# Substitutions in an antibody Fv directed at a snaclec-like protein

The target is snaclec EMS16 subunit beta-like from *Doryrhamphus excisus*.

Target sequence, possibly a single domain: MKDNGVCCPEGWTQLNDRCYIVQSDRRNFSDAESICNIIGGNLASIRDAVENVVVFQLAQSENEIPAWIGLHNAFDDGMLFWTDGTVFDFSALVDPFSPGASCAVMGTAFWSAQSCGLELPFVCLRESSCYKK

Starting Fv, numbered sequentially along each chain: VH: QVQLKESGPGLVAPSQSLSITCTVSGFPLSSYAVNWVRQPPGKGLEWLGMIALAGLTAYNSALKSRLSISKDNSKSQVFLKMNSLHTDDTARYYCARLQRESMKYWGQGTTLTVSS VL: DIQMTQSPASLSASVGETVTITCRASGNVNIYLAWYQQKQGKSPQLLVYYASDLADGVPSRFSGSGSGTQYSLKINSLQPEDFGSYYCQHSFDGSWTFGGGTKLEIK

Here is the predicted structure of the unmutated complex.
Amino acid sequence: MKDNGVCCPEGWTQLNDRCYIVQSDRRNFSDAESICNIIGGNLASIRDAVENVVVFQLAQSENEIPAWIGLHNAFDDGMLFWTDGTVFDFSALVDPFSPGASCAVMGTAFWSAQSCGLELPFVCLRESSCYKK
Amino acid sequence: QVQLKESGPGLVAPSQSLSITCTVSGFPLSSYAVNWVRQPPGKGLEWLGMIALAGLTAYNSALKSRLSISKDNSKSQVFLKMNSLHTDDTARYYCARLQRESMKYWGQGTTLTVSS
Amino acid sequence: DIQMTQSPASLSASVGETVTITCRASGNVNIYLAWYQQKQGKSPQLLVYYASDLADGVPSRFSGSGSGTQYSLKINSLQPEDFGSYYCQHSFDGSWTFGGGTKLEIK
């Protein structure tokens, strides 16, 4: 397949091997994930402090804080997952998930647990085409 | 039941370093963020810094060069260290557990006096 | 950094009166604002989180409101136990900065 040399689609922000975009529509967690899937990605996962700052500053600069990120406890078994399957090993959580608060929002540079039914803007992520493996 | 208790040296000379320990019980440090807050005599509350669940820290920008927060989850202890003490660092020092981005549970505080 | 300007610095009121304390942020704090009560010689106690949600055990005569840069704590029908100091605190920018405080004295 031809890679057209464009690393991220127009309007997306690149950081290394990833592209990010803020979505201003206010959606619950599952609808936000579905919209990210339609545009070729997932709700954003965050692997380190640099990605965390960039995603926060992007959402803040668009005045879309708080925003959904892809961390959830959908099985209510204490296991946390990024919707894109990235290993969960970096955390900026400031409180635990609980029944009725199983989805993560980025409200600051730190994350908190919220009801997954809350309607919020969200950050989508996709792989940059310039880092194809 | 959630409890936090601060312990420190009480009296320290200027230019020395401070080390205060917050010992917690009733919750795991691996699940909750802990803040440090101080209050000079007769004055308001001043946030010093925080250590989050996984060890990520944040500090008051005015004090950042002098502060270090760390923890030992297995001992249920959070540590505040502050270098290059001044007499205006005299205050009551609190640790507090964060919940819903606010400080729900507080220790009783420990007084530090910085005096020659 | 976002600064909090709390007013008034002191306030005297009688039992049964309604009082309002305000905080103005130097930038939008997006409802990431809490209110605390501190009685003399005691640790602070959380009253309100997320601008308007009452903490467990807080009497319903306390209420918080506001959005953006302007926030208020209202105490209806003051009781003798309500005297003390009150602090607002934001958590929006990755720090937990307090306002300067309000001392509430009961006449």

Every structure and binding outcome here comes from prediction, and none from measurement.

## Candidate 1

Light N30S shortens an asparagine that hydrogen-bonds to the backbone of target I65. The modelled interface deteriorates, and the starting design remains the running best. No reliable binding pose emerges; serine may be too short to make the bond.

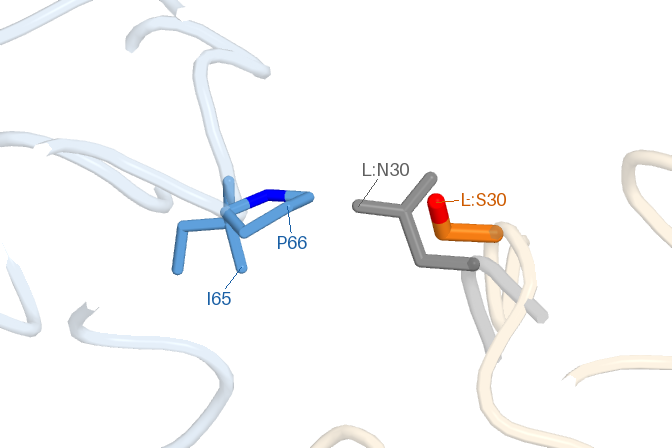
Light N30S near target I65 and P66, with the old side chain gray, the new one orange and target residues blue. Only one of the repeated predictions is pictured each time, with dashes for its possible hydrogen bonds; only those that persist from model to model count as bonds in the text.

## Candidate 2

Heavy Q99H, heavy E101L and light Y32V replace residues that respectively graze target D95, touch S112, and rest against P66 and G107. The combination is computed to be strongly unfavorable. The Fv cannot be placed with confidence, and no single substitution can be blamed.

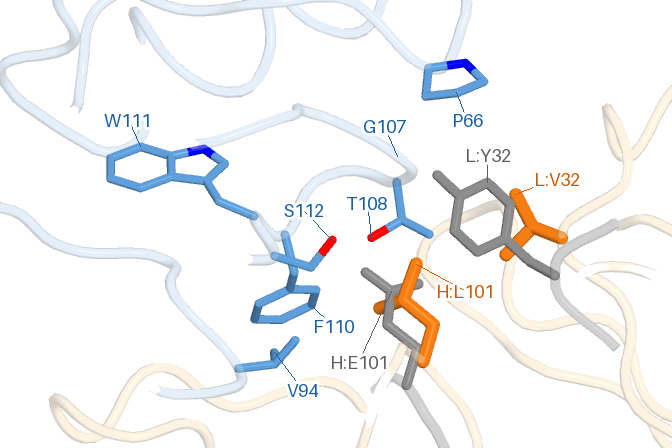
Heavy E101L and light Y32V near target P66, G107 and S112.

## Candidate 3

Heavy S31D and light G94E add carboxylates where the serine skims target D95 and P96, and the glycine T108 and F110. The modelled interface improves, making this the running best. Heavy D31 stays peripheral, light E94 meets target A109, and light F92 gains target Q60, although light Y32 loses target P66. The added packing may explain the gain, but neither substitution is tested alone.

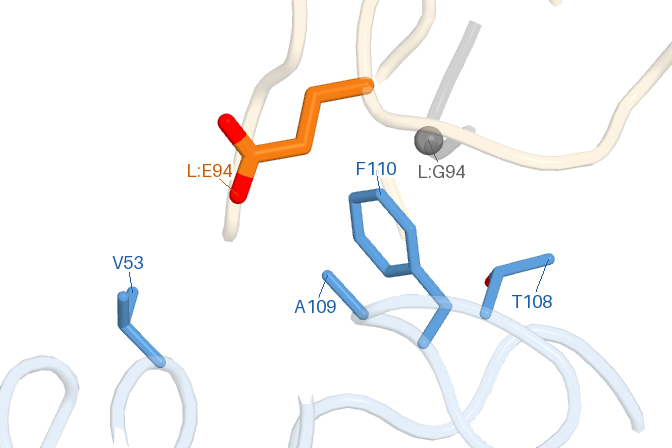
Light G94E near target T108, A109 and F110.

## Candidate 4

Heavy L56G removes a side chain lying against target A92 and F110. This candidate is expected to be a much weaker binder. It yields no dependable pose, probably because glycine leaves a nonpolar patch uncovered and loosens the loop.

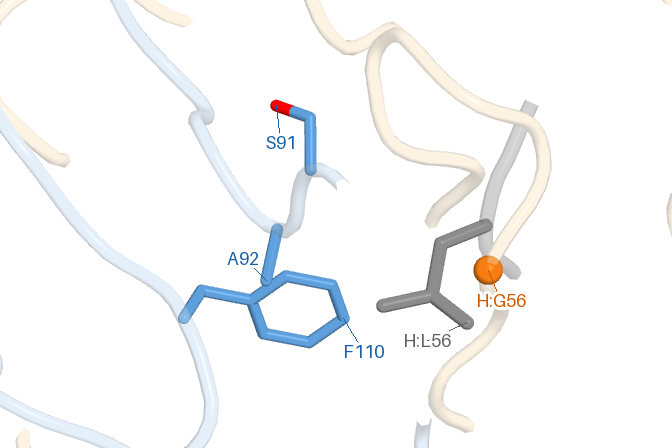
Heavy L56G near target S91, A92 and F110.

## Candidate 5

Light F92W enlarges a ring that touches target Q60 and I65. The substitution is computed to be unfavorable. Tryptophan keeps I65 but loses Q60, suggesting that the larger indole fits this surface less closely.

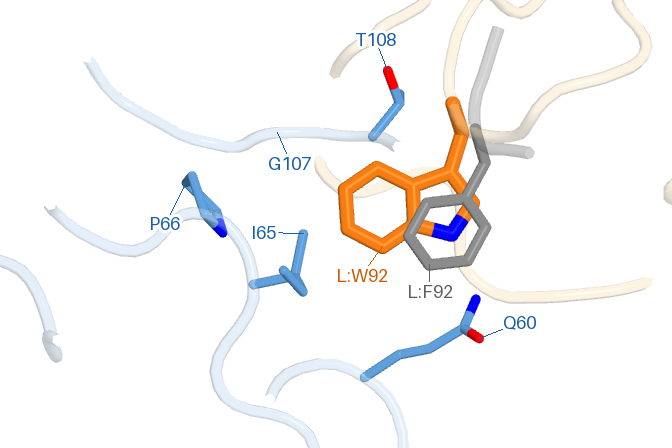
Light F92W near target Q60, I65 and P66.

## Candidate 6

Heavy Y32R and A33G alter residues touching target P96 and V94 respectively, while light F92L replaces the ring against target Q60 and I65. The modelled interface improves, and all three are carried forward.

Heavy R32 keeps target P96 and forms a salt bridge with D95, whereas heavy G33 has no consistent contact. Light L92 meets target F56 and makes a backbone-to-backbone hydrogen bond with A109, which light E94 no longer touches. Heavy E101 reaches target V94, close to the like charge of D95. The new polar interactions plausibly outweigh the losses.

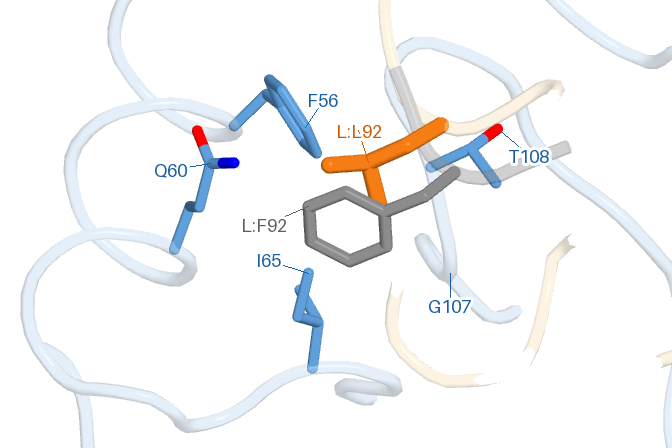
Light F92L near target F56, Q60 and I65.

## Candidate 7

Light L92F restores phenylalanine where leucine touches target F56 and bonds to A109. The result is expected to be a stronger binder and becomes the running best. Both interactions persist, the ring adds target Q60 and T108, and light E94 gains target F110. Phenylalanine appears to fill the site more fully, implying that the preceding gain comes from the heavy pair.

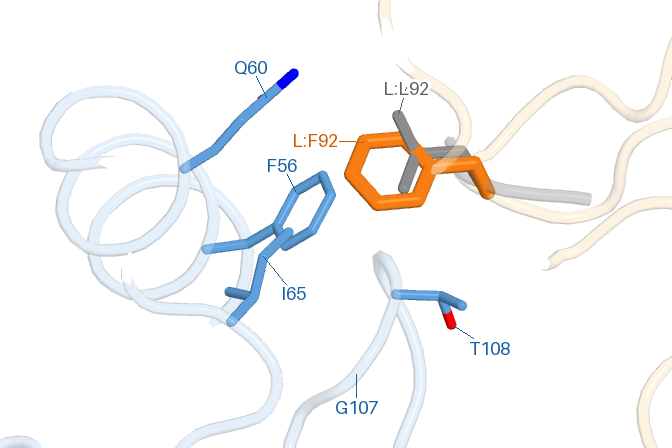
Light L92F near target F56, Q60 and T108.

## Candidate 8

Light N30W puts an indole in place of the amide bonded to the target I65 backbone. The modelled interface deteriorates sharply. Tryptophan only brushes I65, light F92 loses target T108 and its bond to A109, and heavy L53 loses target P96. With serine also unfavorable, the position seems to need asparagine's particular reach and polarity.

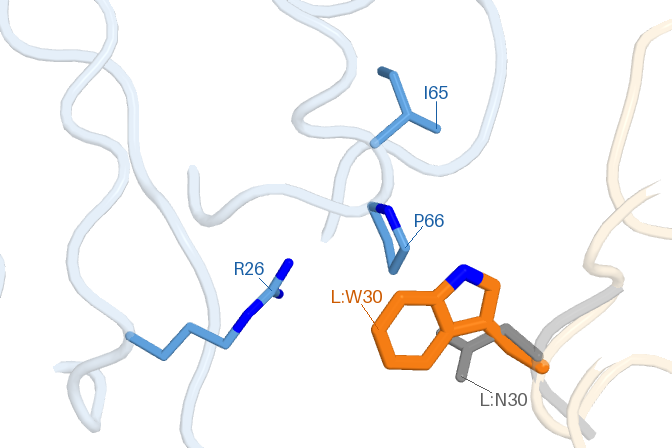
Light N30W near target R26, I65 and P66, with the previous binder laid onto the new pose.

## Candidate 9

Heavy L98F changes a contact with target V94, light Y32K replaces the ring on target G107 and T108, and light F92L replaces the one on target F56, Q60 and T108. A much weaker binder is expected. No trustworthy pose is available to explain why, although leucine at light 92 has already proved less favorable than phenylalanine.

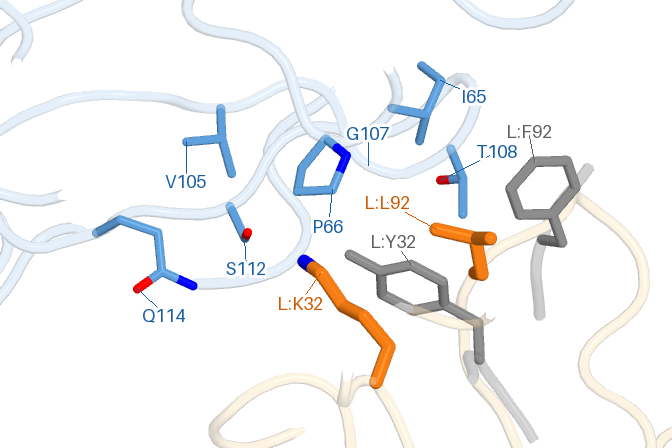
Light F92L and Y32K near target I65, G107 and T108.

## Candidate 10

Heavy E101M removes a charge beside target V94 and D95, and light F92Q places an amide where the ring meets target F56, Q60 and T108. Together they are computed to be unfavorable. Methionine touches target V94 and T108, and glutamine bonds to the G107 backbone. However, the ring's packing disappears, as do the hydrogen bonds to target A109 and I65. These losses probably exceed any relief of charge repulsion.

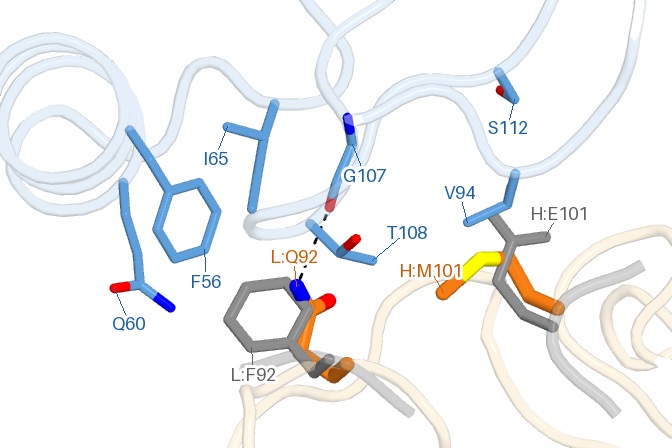
Light F92Q and heavy E101M near target F56, V94, G107 and T108.

## Candidate 11

Heavy L56F enlarges the leucine that now contacts target F90, A92 and F110. The modelled interface deteriorates. Phenylalanine touches the same residues, so the contacts alone do not explain the decline.

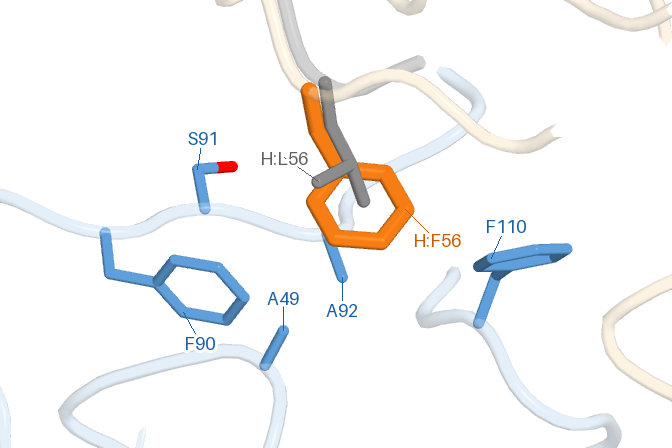
Heavy L56F near target F90, A92 and F110.

## Candidate 12

Heavy A52F expands a residue that just reaches target L93, while light F92T removes the ring from target F56, Q60 and T108. Predicted binding is essentially unchanged, and the running best stands. Heavy F52 covers target A92, L93, V94 and F110. Light T92 keeps only the backbone bond to target A109, and light W96 loses target F110. A gain on one chain may offset a loss on the other.

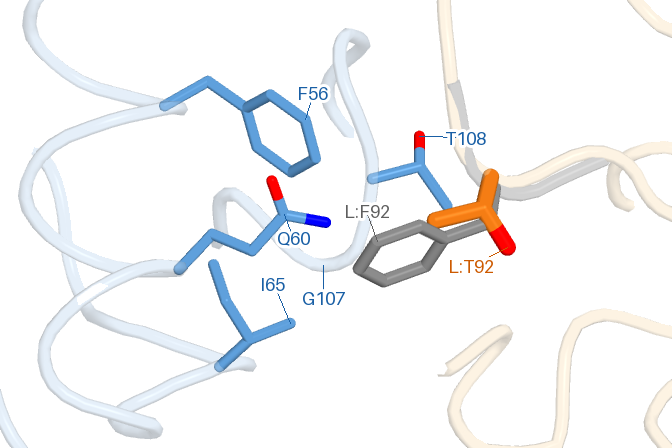
Light F92T near target F56, Q60 and T108.

## Candidate 13

Heavy Q99R adds a positive charge at a marginal contact with target D95, and light Y32L replaces the ring on target G107 and T108. The pair is computed to be highly unfavorable. Arginine forms no salt bridge, leucine keeps only T108, and light F92 loses target T108 and its A109 bond. The tyrosine may help seat the neighboring loop.

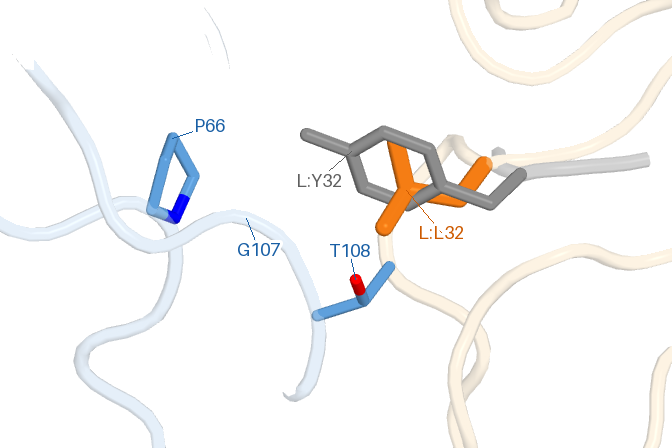
Light Y32L near target P66, G107 and T108.

## Candidate 14

Heavy R32Y replaces an arginine now touching only target P96, heavy R100E changes a residue with a backbone hydrogen bond to target D95, and light F92Y adds a hydroxyl beside target F56, Q60 and T108. This is expected to be a weaker binder. Light Y92 preserves the ring's interactions and adds a hydrogen bond to target Q60. Heavy Y32 disengages and heavy E100 loses the bond, making the heavy substitutions the likelier cause, perhaps because target D95 prefers positive neighbors.

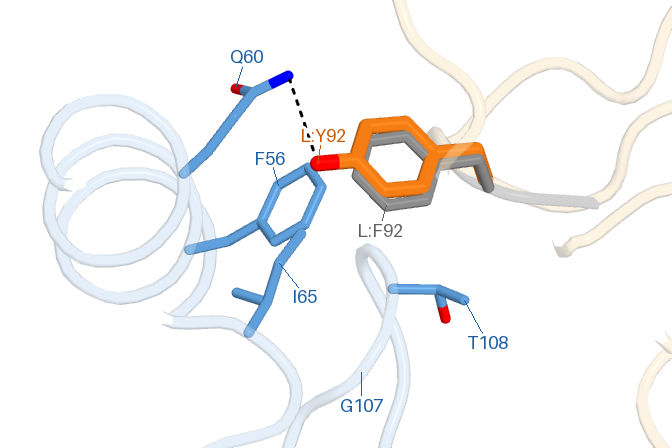
Light F92Y near target F56, Q60 and T108.

## Candidate 15

Heavy A58L enlarges a contact with target F110, and light Y32N shrinks the residue on target G107 and T108. The modelled interface deteriorates greatly. Leucine retains F110, but asparagine scarcely reaches T108. Light F92 loses target T108 and heavy R32 loses target P96, although heavy E101 gains a bond to T108. Removing the tyrosine is again a plausible cause.

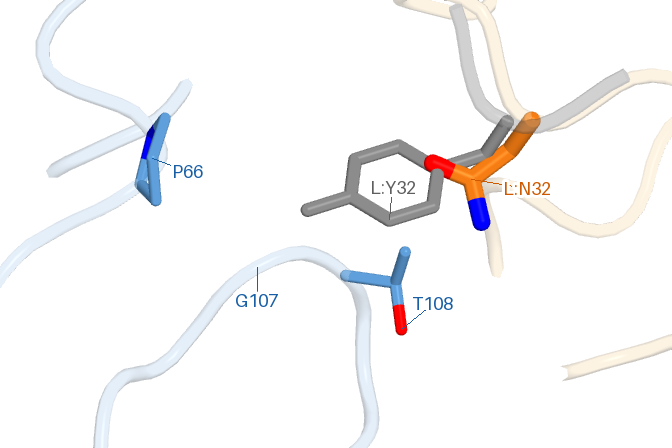
Light Y32N near target P66, G107 and T108.

## Candidate 16

Heavy L56V shortens the side chain on target F90, A92 and F110, and light S91N alters a faint contact with target T108. The result is computed to be very unfavorable. Valine loses A92, asparagine stays marginal, and light F92 and E94 lose target T108 and F110 respectively. Valine may lack reach, though asparagine could also disturb its own loop.

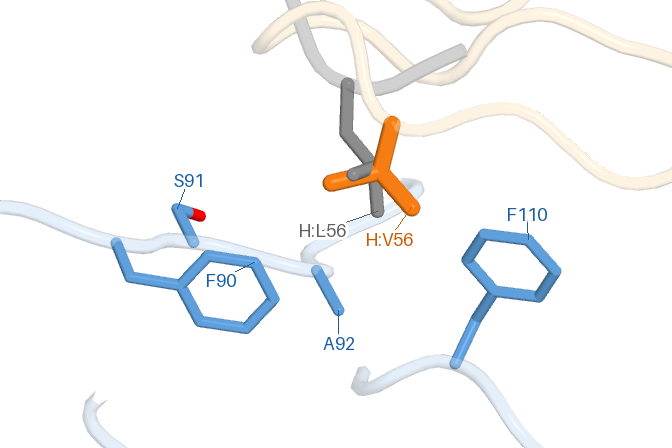
Heavy L56V near target F90, A92 and F110.

## Candidate 17

Heavy A52L extends the alanine that grazes target L93. The modelled interface improves, and the substitution is kept. Leucine lies against target A92 and F110, apparently filling nonpolar space that alanine leaves open.

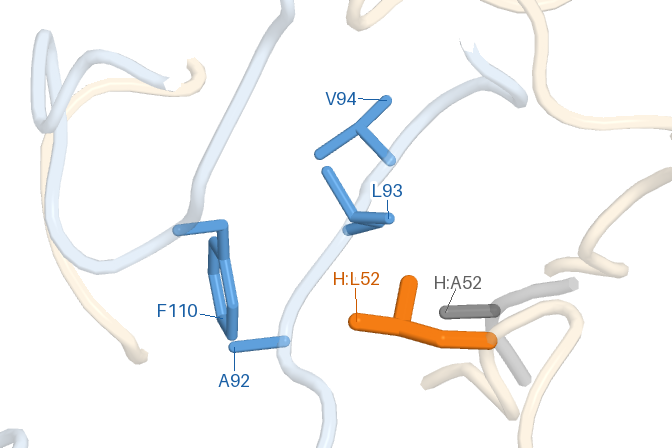
Heavy A52L near target A92, L93, V94 and F110.

## The resulting design

Candidate 17 is the best overall and is expected to be a much stronger binder than the starting Fv. It carries heavy S31D, Y32R, A33G and A52L, together with light G94E.

Final sequence: VH: QVQLKESGPGLVAPSQSLSITCTVSGFPLSDRGVNWVRQPPGKGLEWLGMILLAGLTAYNSALKSRLSISKDNSKSQVFLKMNSLHTDDTARYYCARLQRESMKYWGQGTTLTVSS VL: DIQMTQSPASLSASVGETVTITCRASGNVNIYLAWYQQKQGKSPQLLVYYASDLADGVPSRFSGSGSGTQYSLKINSLQPEDFGSYYCQHSFDESWTFGGGTKLEIK

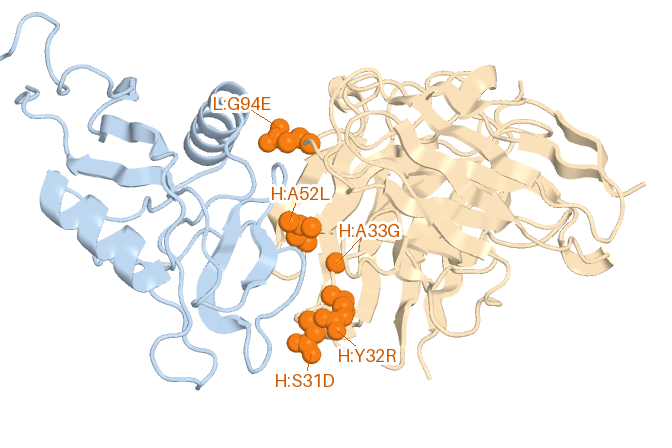
The final complex, with the target pale blue, the binder pale orange and side chains that differ from the start as orange spheres.

## What the target wants from a binder

The predictions favor well-fitted nonpolar side chains around target A92, V94 and F110. Leucine suits heavy 52 and 56, with heavy M50, L53, A58 and L98 and light W96 completing the cover. Size appears to matter at heavy 56, where glycine and phenylalanine are each unfavorable.

On the light chain, they favor phenylalanine at 92, spanning target F56, Q60, I65 and T108 while its backbone bonds to A109. They also favor asparagine at light 30, bonded to the target I65 backbone, and tyrosine at light 32, against target G107 and T108. Every candidate lacking that tyrosine fares far worse, though each carries other substitutions too.

Near target D95 and P96, the favored design has arginines at heavy 32 and 100, although the salt bridge from heavy R32 does not persist. Support for these, as for heavy D31, heavy G33 and light E94, comes only from combinations.

The predictions argue against replacing light N30 or Y32, removing the ring at light 92, or adding bulk that reaches no new surface, as with light F92W and heavy L56F.